The target is a Ricin B lectin domain-containing protein from Suillus.

Target sequence: MSIVPWDGVYRIQNVAYPQQKIGLQDAIVVGRHEDSVDPCIEWEIKAKSVGDNSKITIQSESYNYVGADSEKVVYTTTPYEWNVSYREVGRWIIQDPTSGLLMYLPNSNDGTEVKVTRDGAGEVSYWRFIPVRPPSN

Starting minibinder sequence: DKEAYQKFFKAIAFFIFEKLMENKGEDKKKYIELAIELAEAALKLGMEEAFINIYNYFGNKDPEIEKKAEELYKKYQ

Predicted structure:
Amino acid sequence: MSIVPWDGVYRIQNVAYPQQKIGLQDAIVVGRHEDSVDPCIEWEIKAKSVGDNSKITIQSESYNYVGADSEKVVYTTTPYEWNVSYREVGRWIIQDPTSGLLMYLPNSNDGTEVKVTRDGAGEVSYWRFIPVRPPSN
Amino acid sequence: DKEAYQKFFKAIAFFIFEKLMENKGEDKKKYIELAIELAEAALKLGMEEAFINIYNYFGNKDPEIEKKAEELYKKYQ
């Protein structure tokens, strides 16, 4: 049985750089500090298990999605399903199923673009799902 | 039945989460203890997804929950 986060609204925190959560700056998906102006760091996650794969979509309040295109992380209108896997409590990998590359942050600076990299990037490619609120109902 | 247990754990976790956000002081302590008990119950039943999600919900809300949940996780490995 594949392990997924429960549906809900989350901040998605980088393990190596805990002050950074996945957010937006000028419609670019970046690591944002919570004290930034309009950080857009709350994302609706819907999860499902498909065979041995665990999939999530990551959607903003504006109904756009975190997606991938040509090995870049993008903010797009088209739903995009990421593979997720847990490695241990509080350490999740978010993988682009098309390229096999993992979401990561290259540094701790506010506004740094979230990127993808090959397996083995360590703590910079681990994420923690921090619930903000459960789903309605 | 794993699906029934998953719904059960989710419902209780959401209830505890609401109560932790509503309460302060001594009343908060009993919900901290319930969250830890729920985490251990999930592990005892082999409900790893429920445990991981309980950890997500409570581990960063209170250091006592985080520490106990990590100890419990290691115990059942």
């Amino acid at each position: 049985m594949s392990i997924v986060p429960w549906d809900g609204v989350y901040r998605i925190q980088n393990v190596a750089y805990p002050q950074q959560k996945i957010g937006l700056q000028d419609a670019i998906v970046v690591g944002r500090h919570e004290d930034s102006v309009d950080p857009c760091i709350e994302w609706e996650i819907k999860a499902k298990s498909v065979g041995d794969n665990s999939k999530i979509t990551i959607q903003s309040e504006s109904y756009n999605y975190v997606g991938a295109d040509s090995e870049k992380v993008v903010y797009t209108t088209t739903p995009y399903e990421w593979n997720v896997s847990y490695r241990e409590v509080g350490r999740w990998i978010i993988q682009d199923p098309t390229s096999g590359l993992l979401m990561y942050l290259p540094n701790s600076n506010d506004g740094t673009e979230v990127k993808v990299t090959r397996d083995g990037a360590g703590e910079v490619s681990y994420w923690r799902f921090i619930p903000v609120r459960p789903p309605s109902n | 039945d794993k699906e029934a247990y998953q719904k059960f754990f989710k419902a209780i976790a959401f209830f505890i989460f609401e109560k932790l956000m509503e309460n302060k002081g001594e009343d908060k302590k009993k919900y901290i203890e319930l969250a830890i008990e729920l985490a251990e119950a999930a592990l005892k039943l082999g409900m790893e997804e429920a445990f991981i999600n309980i950890y997500n919900y409570f581990g960063n809300k209170d250091p006592e929950i985080e520490k106990k949940a990590e100890e419990l996780y290691k115990k059942y490995q």

All structures and changes in binding described here are computed predictions, not measurements.

## F9→I, N56→F and E70→L

What happens when the binder takes F9→I, N56→F and E70→L together? In the starting design, N56 on helix 3 rests against target P131, while F9 and E70 only graze target W6 and V89, respectively.

Predicted affinity falls sharply. The model cannot place this variant on the target with confidence, so there are no new contacts to interpret and no way to single out one mutation. The starting design remains the template, the best design so far and the basis for the next variant.

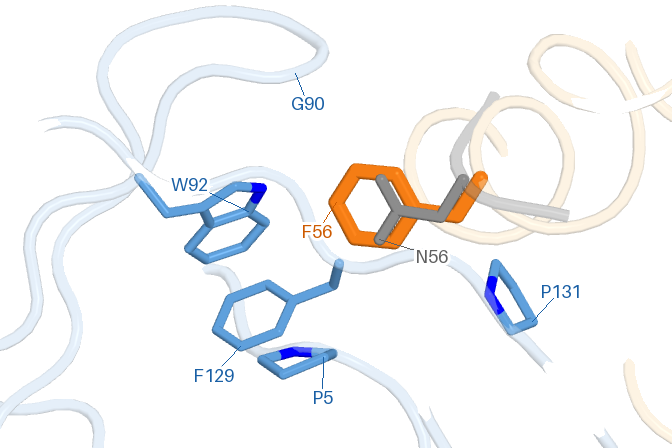
N56→F near target P5, W92, F129 and P131, with the old side chain in gray, the new one in orange and target residues in blue. The close-ups each come from a single predicted structure, whose polar contacts are dashed; only those that persist from model to model count as bonds in the text.

## F17→W

Does a larger aromatic ring help on helix 1? F17→W replaces a binder phenylalanine that lies against target V132 and P134.

The score is essentially unchanged. Tryptophan keeps both neighbors and also reaches target R133, so there seems to be room for the larger ring but little reward for it. The template keeps F17.

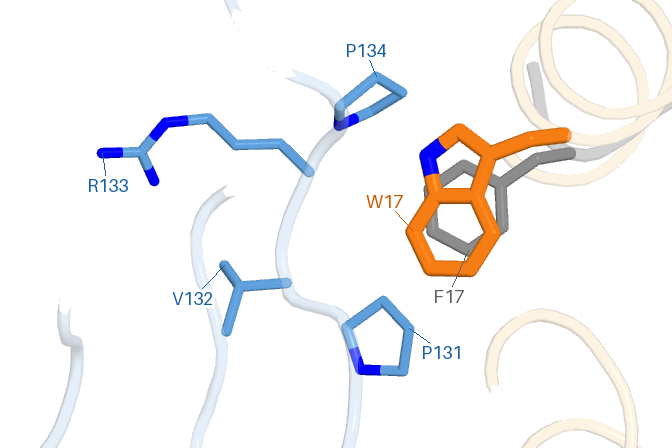
F17→W beside target V132, R133 and P134.

## A13→L, N60→H and E66→H

How does the binder fare with A13→L, N60→H and E66→H? A13 touches target W6, N60 touches target I130, and E66 forms a salt bridge with target R128.

This variant is far less likely to bind, by the model, and is dropped. L13 still meets W6, and H60 touches R128 and I130, but H66 has no lasting contact. Around target W6, binder F14 and Y57 lose their hold as Q6 and E49 move in. Crowding by leucine or the lost salt bridge could be responsible, though the variant cannot separate them.

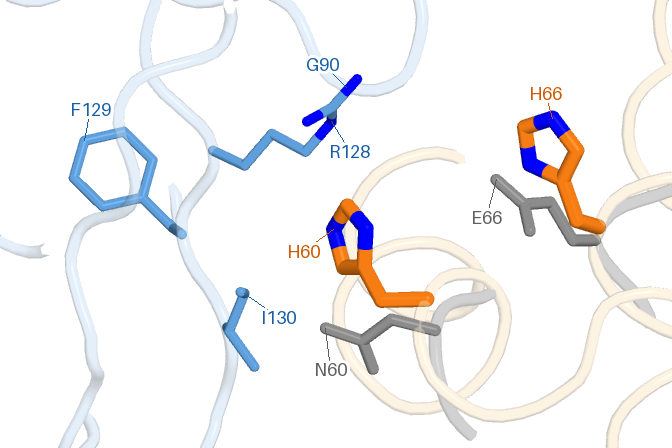
N60→H and E66→H near target R128, F129 and I130.

## K61→P

What does proline do on helix 3? K61→P replaces a binder lysine that only brushes target I130 and P131.

The variant is inferior by the score, so K61 stays. P61 makes no consistent contact, and binder F14 loses target W6 and P135, while binder Q6 settles against W6. Proline cannot donate a helical backbone hydrogen bond, so it may distort the helix and shift distant contacts.

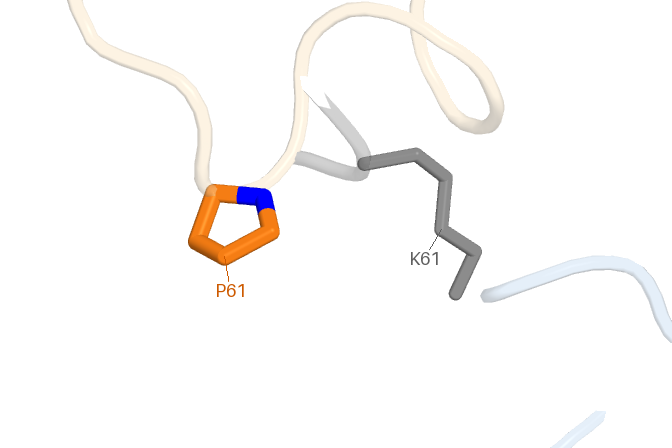
K61→P with the old binder overlaid on the new pose, and no target residue near enough to be drawn.

## Y73→L

Does helix 4 need its tyrosine? Y73→L changes a binder residue that has only a glancing contact with target Y86.

Predicted affinity holds about level. Leucine lies against target V89 instead, a reasonable hydrophobic pairing that apparently matters little at this edge of the interface. The template retains Y73.

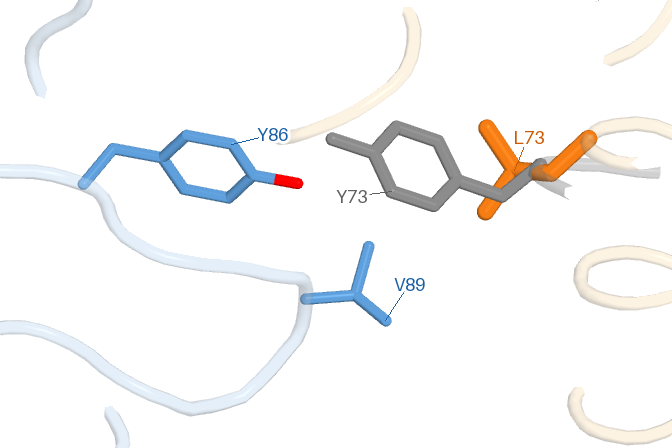
Y73→L near target Y86 and V89.

## Q6→E

What about a negative charge early in helix 1? Q6→E alters a binder glutamine that skims target W6.

The model sees no real difference, and Q6 is kept. Glutamate sits against W6 and forms a hydrogen bond with it. Such a bond may largely replace bonds to water, which would leave little net gain.

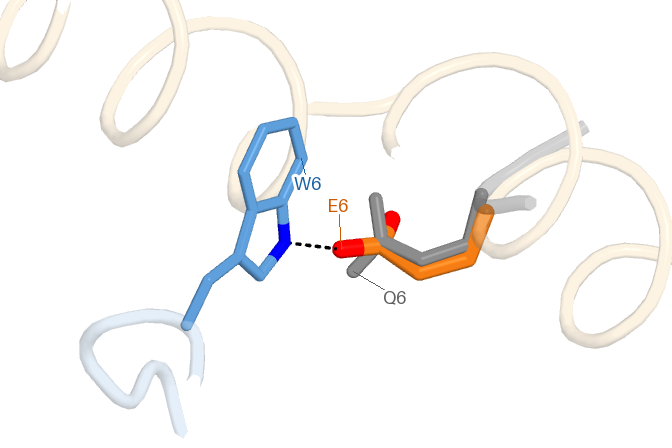
Binder Q6→E next to target W6.

## F17→A

How much does the ring at binder position 17 matter? F17→A reduces the side chain covering target V132 and P134 to a methyl group.

The variant is predicted to bind much worse and is discarded. No reliable bound arrangement emerges. Since tryptophan is tolerated here, the position probably needs a large hydrophobic side chain to cover the target, support the binder's fold, or both.

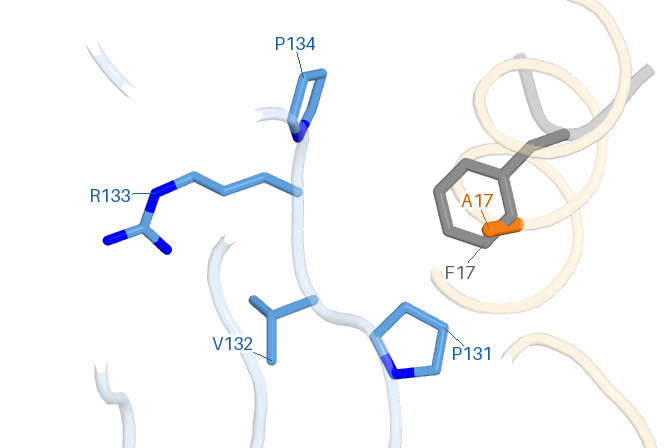
F17→A shown with target V132, R133 and P134.

## I52→V

What follows from trimming one carbon on helix 3? I52→V shortens a binder residue that sits against target Y86 and W92.

Predicted affinity rises, and this variant becomes the template. Valine keeps both aromatic partners and adds target I3. The smaller side chain plausibly fits this hydrophobic patch more comfortably, letting the surrounding surfaces come together.

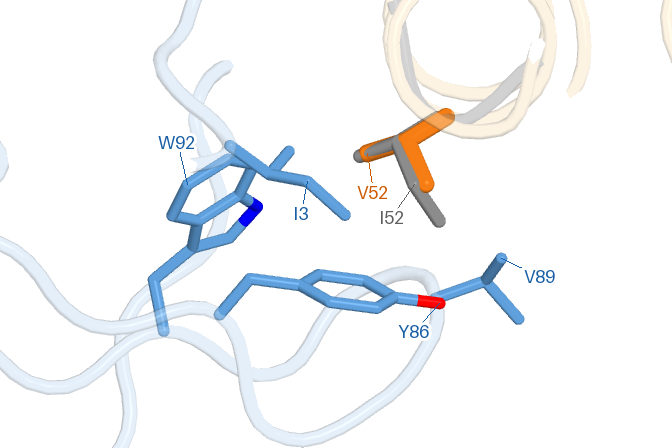
I52→V among target I3, Y86, V89 and W92.

## Y57→W

How does tryptophan compare with tyrosine at binder position 57? Y57→W enlarges a helix 3 residue that contacts target W6 and P131.

The variant is superior by the score, and W57 joins V52 in the template. The new ring keeps those partners, extends to target G8, Y10, R133 and P134, and hydrogen bonds to Y10. Binder K61 also gains a hydrogen bond to the backbone of P131, while binder F51, N56 and N60 loosen from target V89, P131 and I130, respectively. A broad ring with a hydrogen bond donor seems to suit this site well enough to outweigh those losses.

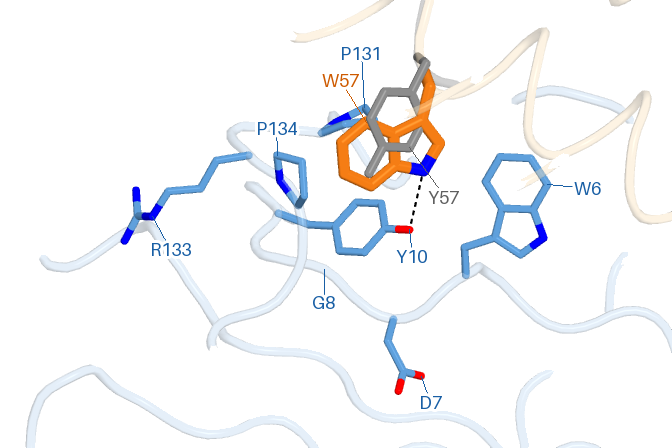
Y57→W with target W6, G8, Y10, P131, R133 and P134.

## E49→N

Is the charge at binder position 49 important? E49→N replaces a glutamate that leans on target I3 and hydrogen bonds to the backbone of target V4.

The two designs are about equally likely to bind, by the model, so E49 stays. Asparagine loses I3 but preserves the hydrogen bond, suggesting that a neutral polar group can do the job. Elsewhere, binder N56 regains target P131 and bonds to the backbone of target F129.

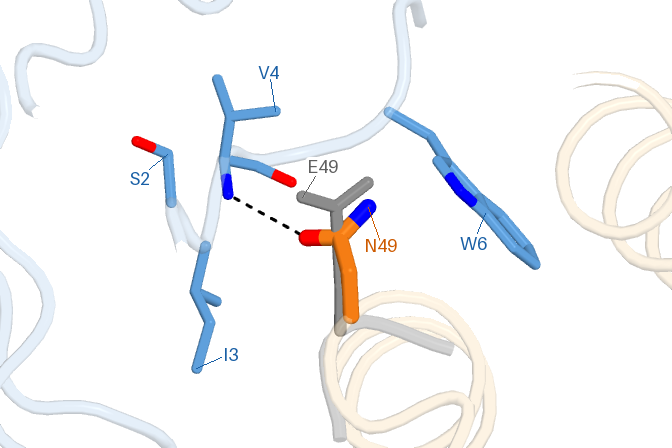
E49→N alongside target S2, I3, V4 and W6.

## E3→L

What does a hydrophobic residue do near the binder's N-terminus? E3→L changes a glutamate with no persistent target contact.

Predicted binding scarcely moves. Leucine finds no stable partner either, so its hydrophobic surface presumably has nothing on the target to bury against. E3 remains in the template.

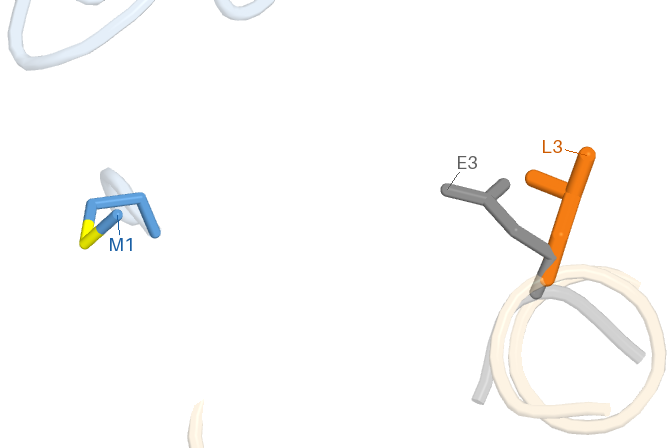
Binder E3→L with target M1.

## N53→I

Can isoleucine stand in for asparagine in the middle of helix 3? N53→I replaces a binder residue that nestles against target P5 and W6 and hydrogen bonds to the backbone of target V4 and W6.

Predicted affinity drops steeply, and the model no longer finds a convincing complex. Isoleucine's side chain cannot make hydrogen bonds, so it would probably leave the loop's backbone groups covered but unsatisfied. Its branched shape may also fit poorly. N53 is retained.

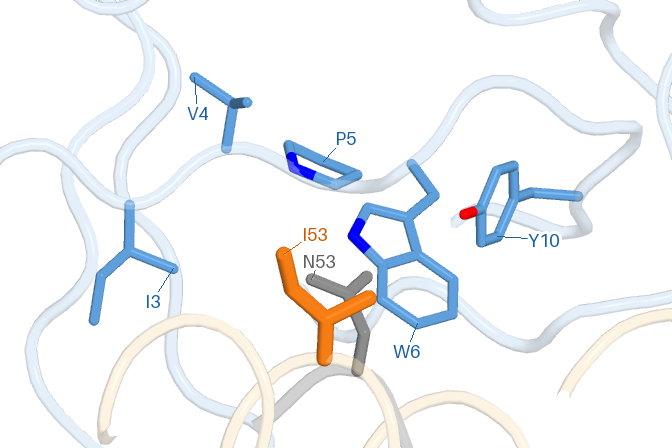
N53→I near target I3, V4, P5, W6 and Y10.

## K10→F

What if the target's W6 is offered another aromatic neighbor? K10→F puts a ring on helix 1 in place of a binder lysine that lies along that tryptophan.

The variant is far inferior by the score and is set aside. F10 does touch W6, but binder F14 loses it, and binder W57 loses target G8 and R133. New contacts from binder F17, I54 and N56 do not compensate. The rigid ring likely disturbs an arrangement that the flexible lysine accommodates.

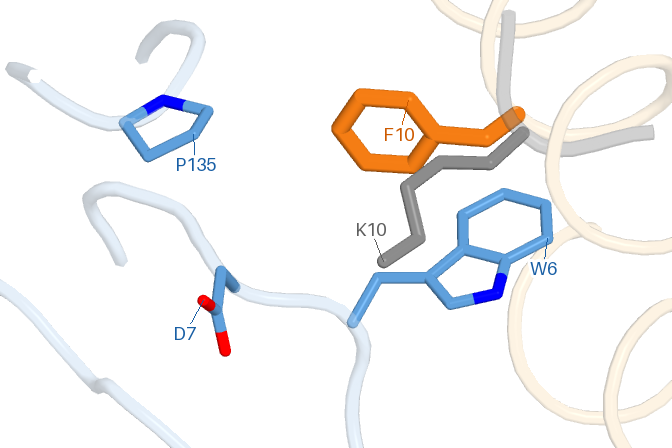
Binder K10→F near target W6, D7 and P135.

## K10→R, F17→W and N56→M

What is the combined effect of K10→R, F17→W and N56→M? In the template, K10 touches target W6, F17 covers target V132 and P134, and N56 has only faint contacts with target G90, W92, F129 and P131.

This variant is predicted to bind better, and all three mutations enter the template. R10 stays against W6, W17 keeps only P134, and M56 fits against target P5 and W92. Binder K61 loses its hydrogen bond to P131. Methionine filling a loosely occupied hydrophobic space is an appealing explanation, especially as F17→W alone made little difference earlier, but the gain can only be assigned to the trio.

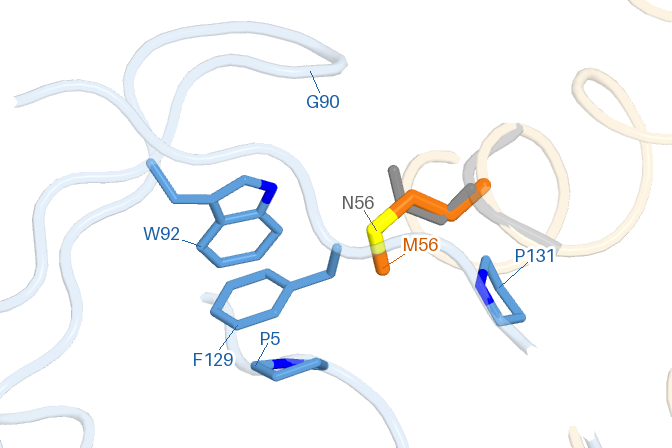
N56→M surrounded by target P5, G90, W92, F129 and P131.

## N60→H

What does N60→H do on its own? In the current template, binder N60 only just reaches target R128 and I130.

The score stays about the same, and the mutation is not carried forward. Histidine contacts target I130 and P131 and hydrogen bonds to the P131 backbone, while binder M56 gains target F129 and P131. These added contacts do not explain the flat result. It does hint that A13→L or E66→H drove the earlier triple variant's decline, although the template has since changed.

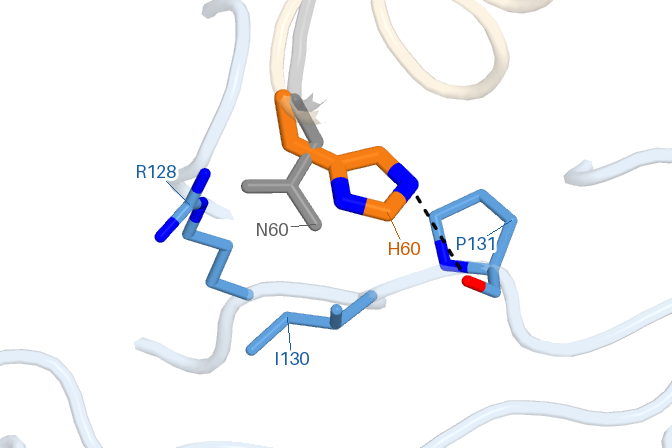
N60→H beside target R128, I130 and P131.

## E49→N with R10, W17 and M56

Does E49→N behave differently in the updated template? Binder E49 still touches target I3 and bonds to the backbone of target V4.

Once again, predicted affinity is about unchanged, and E49 is kept. This time asparagine preserves both interactions. Binder Q6 and I54 pick up target M1 and W6, respectively, while binder V52 loses target W92. The backbone hydrogen bond survives in both backgrounds, which may be why the swap is tolerated.

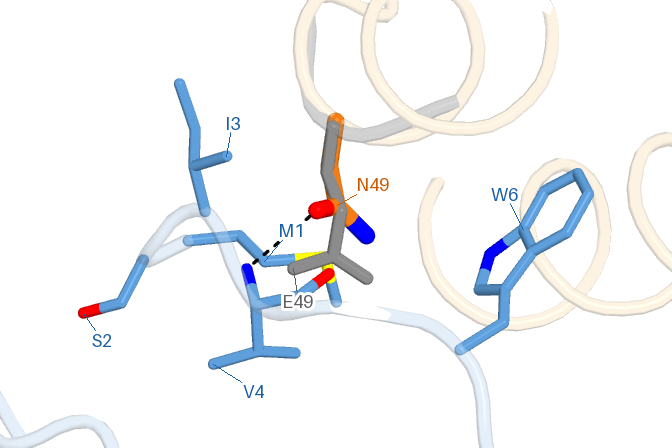
E49→N near target M1, S2, I3, V4 and W6.

## R10→M

Does binder position 10 need a positive charge? R10→M replaces the arginine lying against target W6 with an uncharged chain.

The variant is on a par with the template by the score, so R10 stays. Methionine maintains the contact, and binder I54 also reaches W6. With lysine, arginine and methionine all workable and phenylalanine poor, a long, flexible shape seems to matter more than charge.

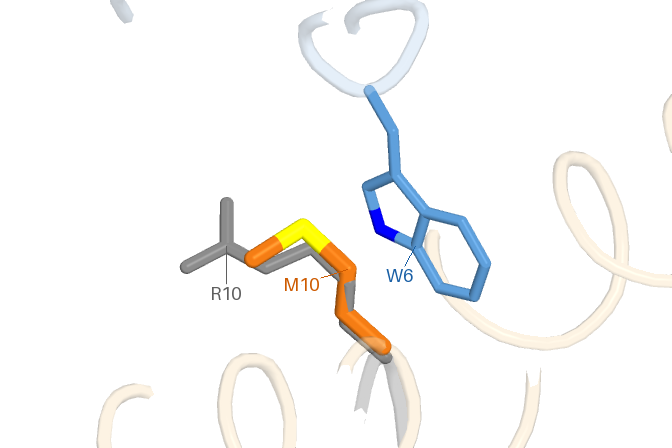
Binder R10→M against target W6.

## What this target wants

The best design overall carries K10→R, F17→W, I52→V, N56→M and Y57→W. It is predicted to bind far better than the starting design, and its interface is modelled with confidence.

Final sequence: DKEAYQKFFRAIAFFIWEKLMENKGEDKKKYIELAIELAEAALKLGMEEAFVNIYMWFGNKDPEIEKKAEELYKKYQ

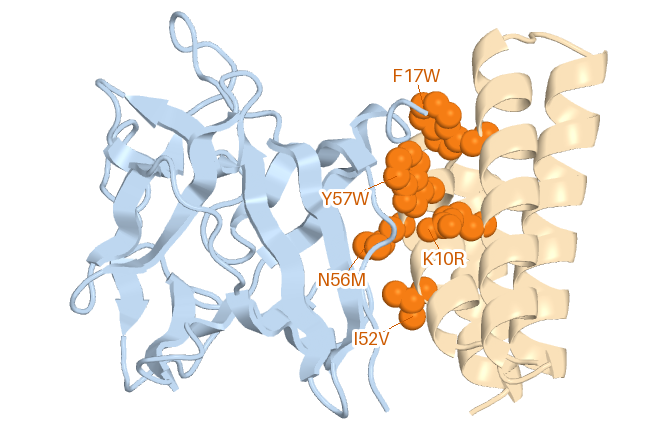
The final complex, with the target in pale blue, the binder in pale orange and side chains that differ from the start as orange spheres.

The predictions favor a binder whose helices 1 and 3 engage the target's N-terminal loop, its C-terminal stretch and the patch around Y86 and W92. On helix 3, they favor asparagine at 53 to bond with the backbone of target V4 and W6, and a polar partner for V4 at 49, either glutamate or asparagine. Valine is preferred to isoleucine at 52, and tryptophan to tyrosine at 57, where it spans target G8, Y10 and P131. Methionine at 56 fits against target P5 and W92, though its benefit is seen only in combination. Binder E48 and Y55 add contacts with target I3 and V89.

On helix 1, the predictions favor a long, flexible side chain at 10, which joins binder A13 and F14 around target W6, and a large aromatic at 17 against target P134.

The changes to avoid, by the model, are phenylalanine at 10, alanine at 17, isoleucine at 53 and proline at 61, along with the combinations of F9→I, N56→F and E70→L and of A13→L, N60→H and E66→H. Extra contacts from peripheral binder positions such as 6, 60 and 73 bring little predicted gain.